# Side-chain edits in a minibinder against ribosomal protein bL17

The binder covered a face of the large ribosomal subunit protein bL17 from Spirochaetota that is built mainly from beta strands. Isoleucine, methionine and tyrosine side chains lie there among several arginines and a glutamate, so greasy and charged patches are close neighbours. All structures and outcomes below came from computer prediction, with nothing measured in a lab.

Target sequence: MRHKNGVKQLGRTHSHRKAMFSNMVTSLFKEERIITTKQKGKELKKISEKLITRAKGNLALPEDAQDKRLHNKREVLKMVKNRDVMKKLFEDIALRFRERNGGYTRLYLIGRRPGDAAEMAIVELVERKPKTEAGGSGKAGGKDKAKEKPKDKVKDKKDKKKSKE

Starting binder, a helical design of 72 residues: DPEEKEKEYYREFMVNLYRYMKEREEYKDEAKELRSLIKRYDEDAGDEELGKESRKEGSEFINRFMKKQQEQ

Co-folded model of the target and the binder:
Amino acid sequence: MRHKNGVKQLGRTHSHRKAMFSNMVTSLFKEERIITTKQKGKELKKISEKLITRAKGNLALPEDAQDKRLHNKREVLKMVKNRDVMKKLFEDIALRFRERNGGYTRLYLIGRRPGDAAEMAIVELVERKPKTEAGGSGKAGGKDKAKEKPKDKVKDKKDKKKSKE
Amino acid sequence: DPEEKEKEYYREFMVNLYRYMKEREEYKDEAKELRSLIKRYDEDAGDEELGKESRKEGSEFINRFMKKQQEQ
Repeated sequence: MRHKNGVKQLGRTHSHRKAMFSNMVTSLFKEERIITTKQKGKELKKISEKLITRAKGNLALPEDAQDKRLHNKREVLKMVKNRDVMKKLFEDIALRFRERNGGYTRLYLIGRRPGDAAEMAIVELVERKPKTEAGGSGKAGGKDKAKEKPKDKVKDKKDKKKSKE
Repeated sequence: DPEEKEKEYYREFMVNLYRYMKEREEYKDEAKELRSLIKRYDEDAGDEELGKESRKEGSEFINRFMKKQQEQ
């Protein structure tokens, strides 16, 4: 029987925790899969599923229920502050789960990570679409082709030692 | 024995990550690499020097995978 230890986390810790989960859930909807600790993953699963349920609620509203639609979007924006990701949630992710009633995310336990033994988990959307095609205008992410290092040979001789010689 | 527990955690982590990856098309290449690393980990477990090398390689794989997930 476990003793109840009142965790006295007042104010600032709560704000940092909320900001952390806001970032994590935004990443989850953007990438549709993230890796985190088991405890954070369990909480993220709850938060993300509530947001998906709210987004699905807009699909069932009649066309003239604009104030309810706006209310749902405002509530989601409290946690998913990236507007593009919020739109993705309402316009893409919610549609994928239109026929599903709950269970929109899956928590996959990976076990204890070497080194610090933290229990790790993957949280992912149950129905995922691979997409990461950020359409690159501008310098798309650091892959400006600056690294096409043609496998050649520059001579290195690190571990392929026994090679020819 | 904490060093032996860490070796058990390491292997368990790789196996569970492999099970996750092998069912997903975007990780086919990584799953194949990880399977090979797990096999070497098991083959090298009885040799002190080879075992250290295979654990290092597995740790580097895990670190690359975790870092790649953060950079997206």

## Trial 1: glutamate 12 to glutamine

Glu12, in the binder's first helix, only grazed target Ile110. With glutamine there, predicted affinity was about the same, and the starting design remained the running best. The variant could not be placed reliably on the target, but the result suggested that this peripheral charge mattered little at this stage.

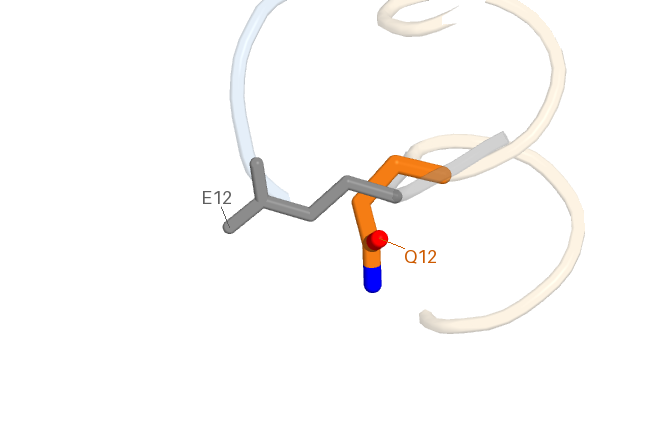
Glutamate 12 to glutamine, with the old side chain gray and the new one orange; target residues, blue in close-ups, were too distant to draw here. Throughout, dashed lines are the polar contacts of just the one model drawn; a bond that most other predictions lack is treated as absent in the text.

## Trial 2: arginine 24 to tyrosine

From a binder loop, Arg24 formed a salt bridge with target Glu124 while lying near the target's positively charged Arg106 and Arg128. Tyrosine gave lower predicted affinity and was not kept. Its contacts were uncertain, though the salt bridge may have been worth more than any relief from charge repulsion.

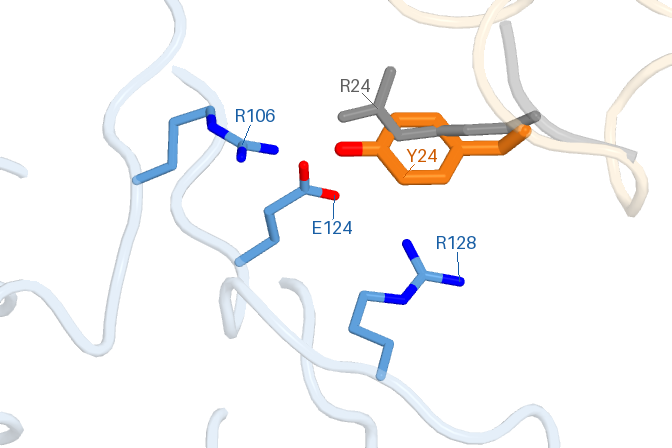
Arginine 24 to tyrosine, overlaid on the earlier pose, with target Arg106, Glu124 and Arg128.

## Trial 3: tyrosine 20 to isoleucine

Tyr20, in the binder's first helix, rested against target Arg33, Tyr108, Ile122 and Glu124, and hydrogen bonded to that glutamate. The modelled interface deteriorated with isoleucine, so tyrosine stayed. No dependable bound arrangement emerged. A short, branched hydrocarbon cannot make that hydrogen bond, and it probably could not span the patch as the ring did.

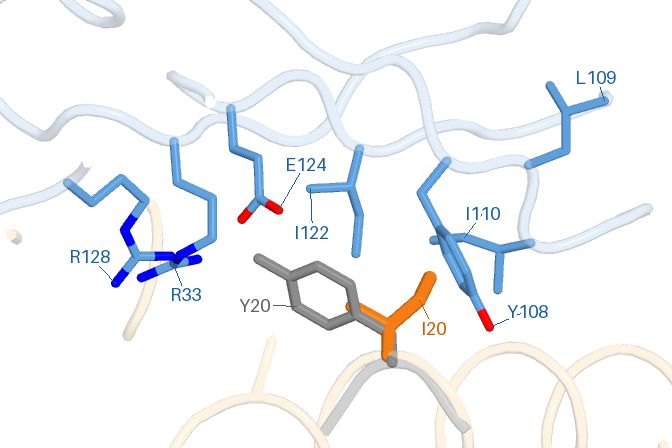
Tyrosine 20 to isoleucine, overlaid on the earlier pose, near target Arg33, Tyr108, Ile122 and Glu124.

## Trial 4: arginine 19 to lysine

Arg19, also in the binder's first helix, had no consistent contact with the target. Lysine left predicted affinity essentially unchanged, and the running best stood. The variant's placement was unresolved, but exchanging positive side chains at a position without a partner plausibly altered little.

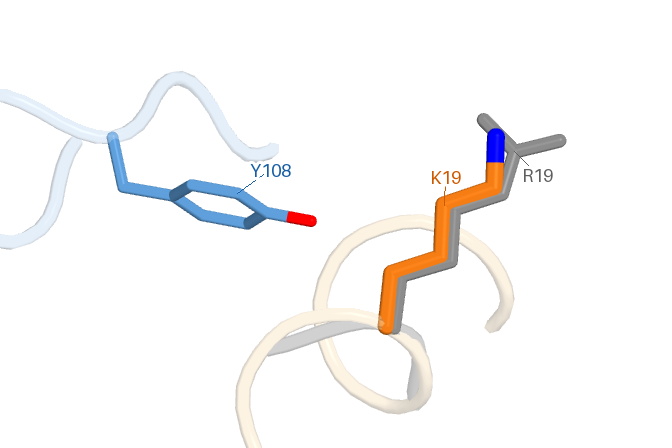
Arginine 19 to lysine, overlaid on the earlier pose, with target Tyr108.

## Trial 5: asparagine 16 to threonine

Asn16 reached from the binder's first helix to touch target Ile110 and hydrogen bond to its backbone. Predicted affinity was lower with threonine, and the edit was dropped. The new contacts could not be assigned with confidence. Threonine can also hydrogen bond, but its hydroxyl sits closer to the helix and may have fallen short of the target strand.

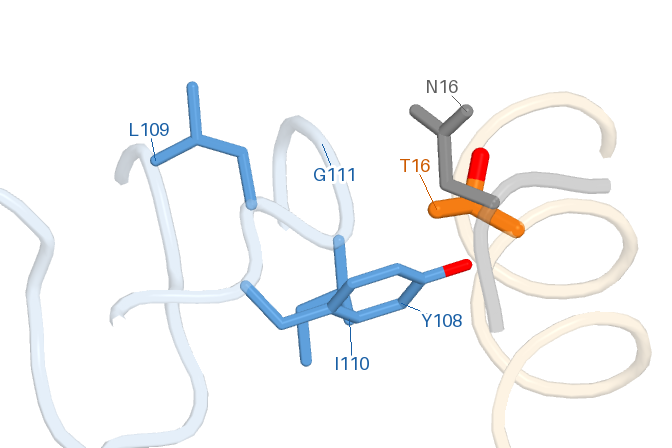
Asparagine 16 to threonine, beside target Tyr108, Leu109, Ile110 and Gly111.

## Trial 6: tyrosine 27 to phenylalanine

The binder's loop residue Tyr27 lay against target Arg33 and hydrogen bonded to it. When phenylalanine removed the hydroxyl, the modelled interface improved, and this variant became the running best.

Phe27 still leaned on the arginine, without the hydrogen bond, and the binder shifted on the target. The ring was apparently the useful part. A hydroxyl must shed water to bond at an interface, and this one may also have held the binder in a less favorable position.

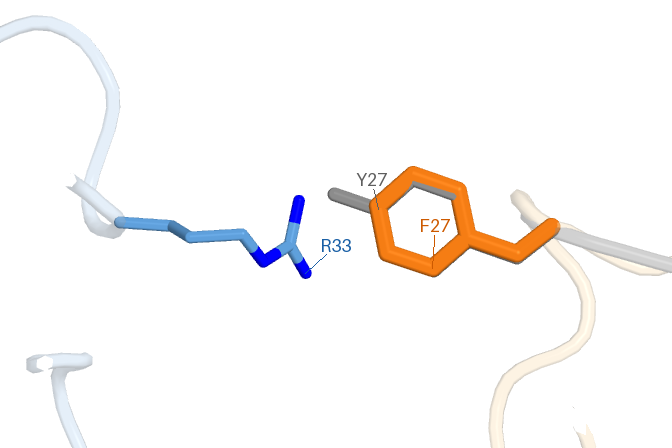
Tyrosine 27 to phenylalanine at target Arg33, with the earlier binder overlaid on the new pose.

## Trial 7: glutamine 69 to tyrosine

Gln69, in the binder's third helix, touched target Ile35. Predicted affinity was higher with tyrosine, and the edit was carried forward.

Tyr69 contacted target Arg33 as well as Ile35, and its backbone hydrogen bonded to the backbone of Ile35. The binder shifted again, bringing its Phe65 against target Ile122 and its Glu71 against target Met24. The broad ring probably suited the isoleucine and the arginine's long side chain, helping this end of the binder settle.

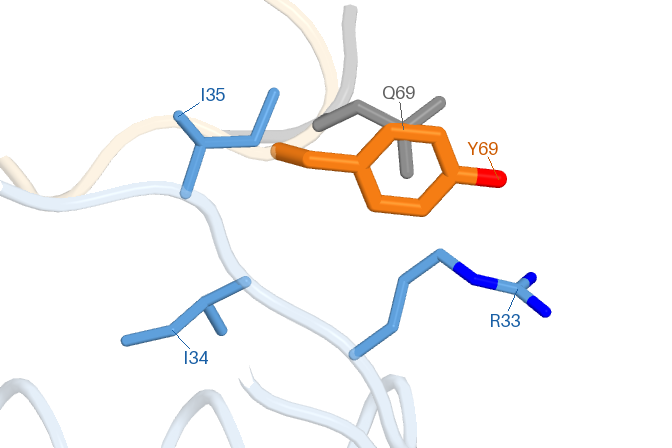
Glutamine 69 to tyrosine, with target Arg33, Ile34 and Ile35.

## Trial 8: glutamate 71 to proline

In the binder's tail, Glu71 touched target Met24 and Thr36. It also made a hydrogen bond to that threonine, a backbone-to-backbone hydrogen bond with target Ile35 and a salt bridge with target Lys40. With proline the modelled interface improved, giving a new running best.

Pro71 gave up those polar links and nestled against target Met24 and Ile34. Its nonpolar ring may have suited that patch while stiffening the tail. Exposed polar bonds compete with water, so they can be worth less than they appear.

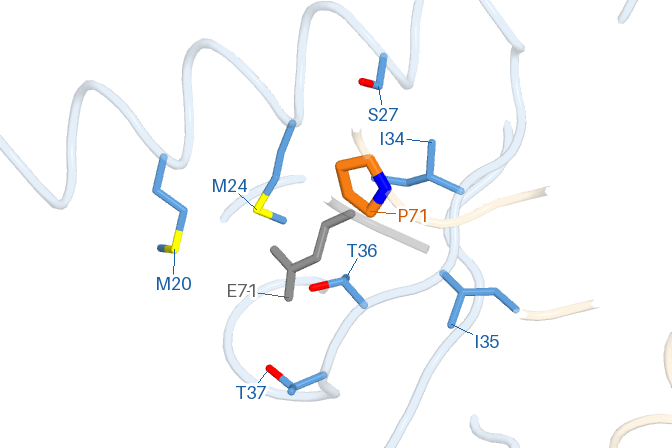
Glutamate 71 to proline, near target Met24, Ile34, Ile35 and Thr36.

## Trial 9: tyrosine 20 to leucine

In the running best, binder Tyr20 hydrogen bonded to target Arg33 and Glu124 and sat against target Tyr108, Ile122 and Glu124. Leucine made predicted affinity far lower and was discarded. The variant had no trustworthy placement. Hydrophobicity alone seemed insufficient at a site that combines a greasy surface with charged partners.

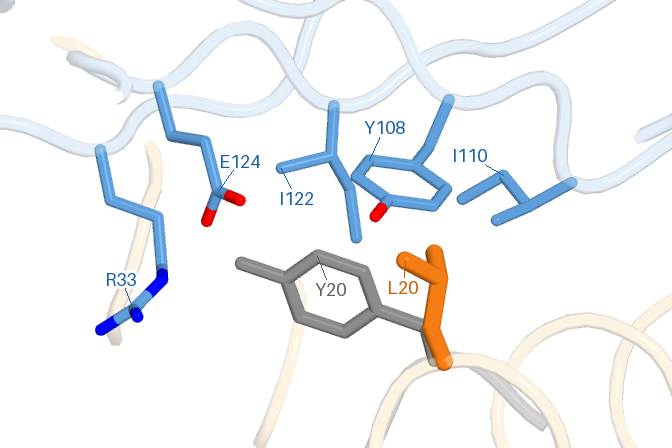
Tyrosine 20 to leucine, overlaid on the earlier pose, near target Arg33, Tyr108, Ile122 and Glu124.

## Trial 10: tyrosine 20 to tryptophan

This edit enlarged the ring of binder Tyr20, which lay on target Tyr108 and Ile122 and bonded to target Arg33 and Glu124. The modelled interface deteriorated, and tyrosine was retained.

Trp20 touched all those residues and kept the hydrogen bond to the glutamate, but not the one to the arginine. Binder Glu6 also lost contact with target Pro114. The indole seemed a partial substitute: it can donate a hydrogen bond but cannot accept one as tyrosine's hydroxyl does.

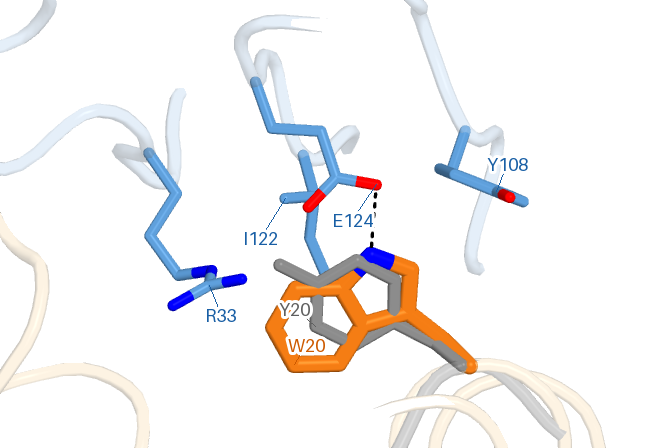
Tyrosine 20 to tryptophan among target Arg33, Tyr108, Ile122 and Glu124, with the earlier binder overlaid on the new pose.

## Trial 11: tyrosine 20 to valine

Valine put a small, branched side chain where binder Tyr20 had spanned target Arg33, Tyr108, Ile122 and Glu124. Predicted affinity was much lower, leaving the running best in place. No reliable complex was obtained. Like isoleucine and leucine, valine lacks both the ring and the hydroxyl, which probably explained the loss.

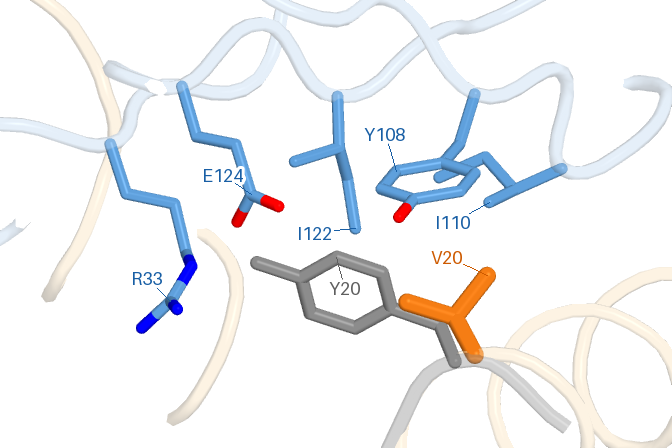
Tyrosine 20 to valine, with target Arg33, Tyr108, Ile110, Ile122 and Glu124.

## Trial 12: phenylalanine 65 to tyrosine

Phe65, in the binder's third helix, rested on target Ile35 and Ile122. With the added hydroxyl the modelled interface deteriorated, so phenylalanine stayed. Tyr65 reached the same isoleucines, but binder Tyr69 no longer packed against target Ile35. A polar group was probably a poor match for this oily patch and may have disturbed the neighbouring ring.

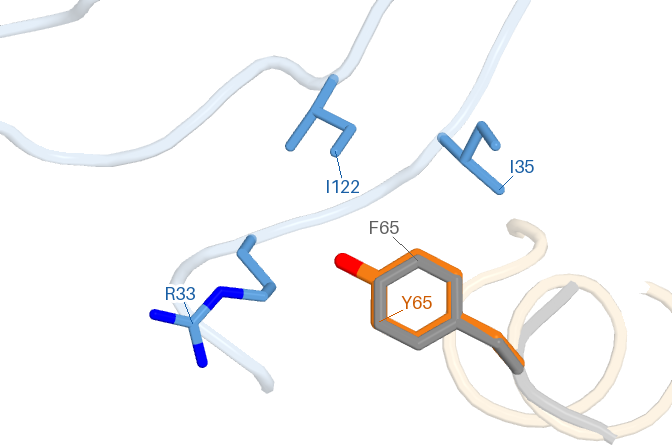
Phenylalanine 65 to tyrosine near target Arg33, Ile35 and Ile122, with the earlier binder overlaid on the new pose.

## Trial 13: phenylalanine 27 to tyrosine

Binder Phe27 leaned from its loop onto target Arg33. Restoring tyrosine gave lower predicted affinity, and phenylalanine was kept. Tyr27 held the ring contact and regained its hydrogen bond to the arginine. As in trial 6, the hydroxyl appeared to cost more than its bond returned, although the contacts alone did not show why.

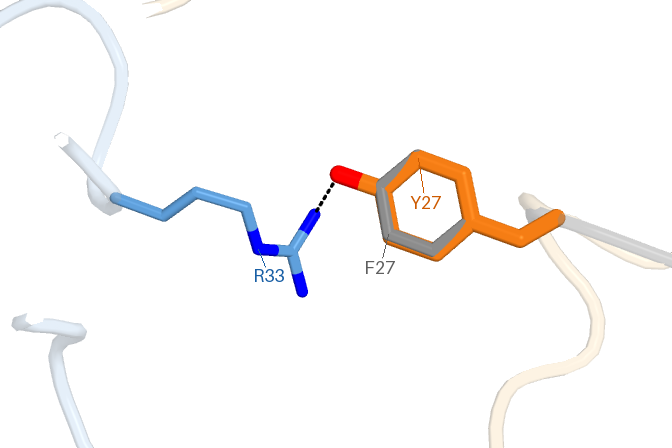
Phenylalanine 27 to tyrosine at target Arg33, with the earlier binder overlaid on the new pose.

## Trial 14: glutamate 12 to glutamine

Binder Glu12 still only brushed target Ile110 when this edit recurred in the updated design. Predicted affinity held about level, and the edit was not adopted. Gln12 found no lasting partner on the target, consistent with a position that contributed little in this arrangement.

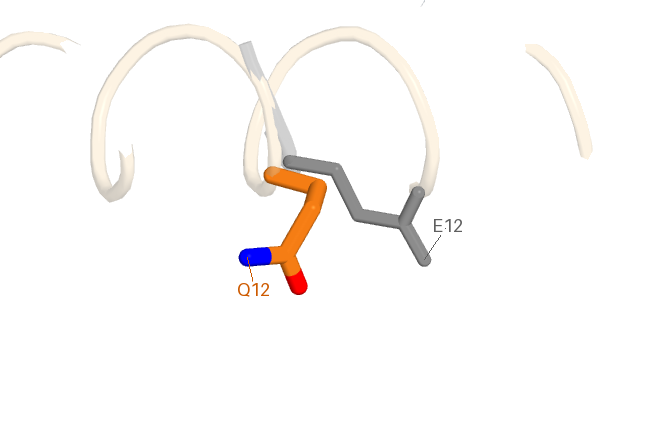
Glutamate 12 to glutamine, with no target residue near enough to draw.

## Trial 15: phenylalanine 13 to leucine

Phe13, in the binder's first helix, pressed against target Ile110, Arg112, Arg113 and Met120. The modelled interface improved with leucine, which joined the running best.

Leu13 contacted target Ile110, Gly111 and Arg112. Nearby, binder Tyr9 gained contact with target Pro114, and binder Glu12 now touched target Gly111 and formed a salt bridge with target Arg112. In exchange, binder Glu6 lost its hydrogen bond to the backbone of target Gly115, and binder Phe65 left target Ile122. The smaller side chain may have let the helix sit closer to the strand while still providing hydrophobic contact.

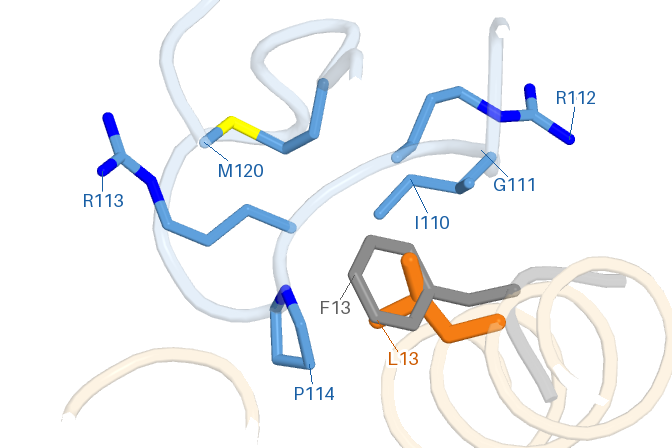
Phenylalanine 13 to leucine, with target Ile110 through Pro114 and Met120.

## Trial 16: tyrosine 20 to arginine

Binder Tyr20 still bridged target Arg33 and Glu124 by hydrogen bonds, its ring against target Tyr108 and Ile122. With arginine the modelled interface deteriorated sharply, and the edit was dropped. The binder's position became uncertain. Arginine could in principle pair with the glutamate, but it lacks an aromatic ring, and its charge was probably unwelcome on this arginine-rich surface.

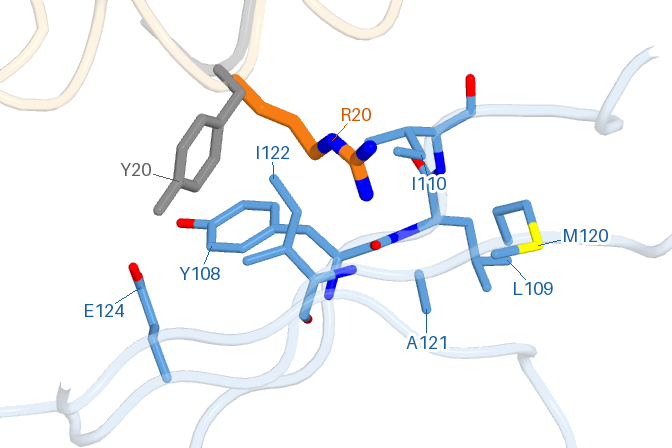
Tyrosine 20 to arginine, overlaid on the earlier pose, near target Tyr108, Ile110, Ile122 and Glu124.

## Trial 17: leucine 13 to alanine

Binder Leu13 lay along target Ile110, Gly111 and Arg112. Trimming it to alanine left predicted affinity far lower, so leucine stayed. Ala13 scarcely reached the isoleucine. Binder Tyr9 lost target Pro114, and binder Glu12 lost both its contact with target Gly111 and its salt bridge to target Arg112. A methyl group was probably too small to seat this stretch of helix.

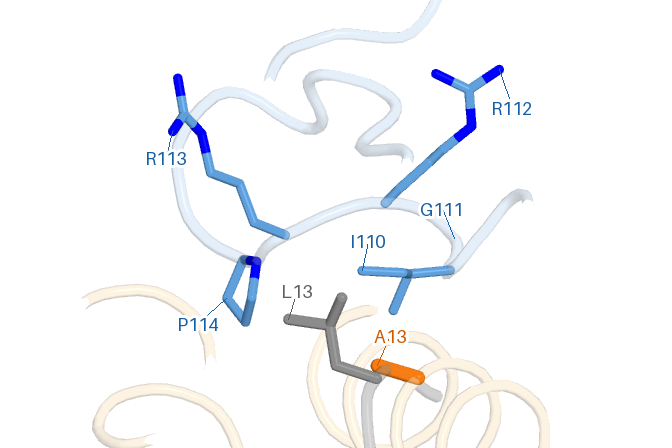
Leucine 13 to alanine, with target Ile110 through Pro114.

## Trial 18: leucine 13 to valine

Valine offered an intermediate size in place of binder Leu13, which covered target Ile110, Gly111 and Arg112. Predicted affinity was lower, and the running best was unchanged. Val13 touched only the glycine, although binder Phe65 regained target Ile122. Valine branches close to the backbone and seemingly lacked the reach to engage the residues on either side.

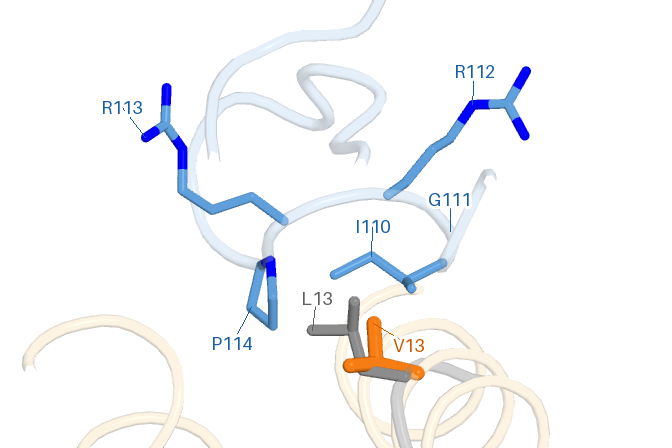
Leucine 13 to valine, with target Ile110 through Pro114.

## The best design overall

The best design combined phenylalanine 13 to leucine, tyrosine 27 to phenylalanine, glutamine 69 to tyrosine and glutamate 71 to proline. Its predicted affinity was far higher than the starting design's, and its interface was modelled with confidence.

Final binder: DPEEKEKEYYRELMVNLYRYMKEREEFKDEAKELRSLIKRYDEDAGDEELGKESRKEGSEFINRFMKKYQPQ

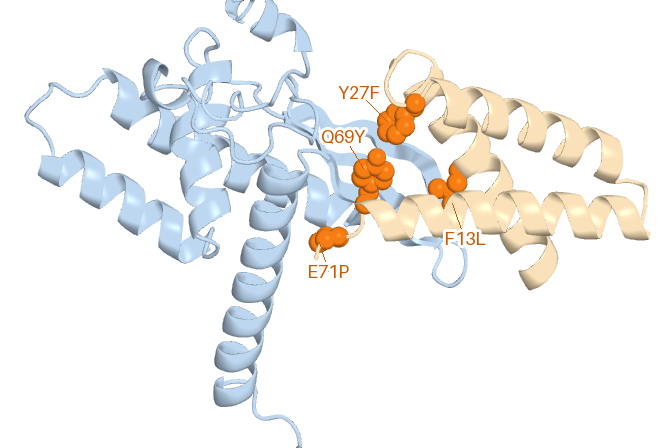
The whole final complex, with the target pale blue, the binder pale orange and side chains that differ from the start as orange spheres.

## What this target wants from a binder

Along the binder's first helix, the predictions favored tyrosine at position 20, with its ring on target Tyr108 and Ile122 and hydrogen bonds to target Arg33 and Glu124. Aliphatic residues, arginine and even tryptophan all fared worse. Binder position 13 favored leucine against target Ile110 to Arg112, with phenylalanine apparently too bulky, and valine and especially alanine too small. At binder position 16, asparagine, which bonded to the target backbone, was preferred to threonine.

In the binder's loop, the predictions favored arginine over tyrosine at position 24, opposite target Glu124, and a ring without a hydroxyl at position 27, against target Arg33. Toward the binder's end, they favored Phe65 and Tyr69 over target Ile35, followed by Pro71 against target Met24 and Ile34. Tyrosine at binder position 65 was disfavored, as was glutamate at 71 despite its polar bonds.

Binder positions 12 and 19 tolerated conservative edits, but Glu12 was varied only before it gained its salt bridge to target Arg112, so that tolerance may not extend to the final design.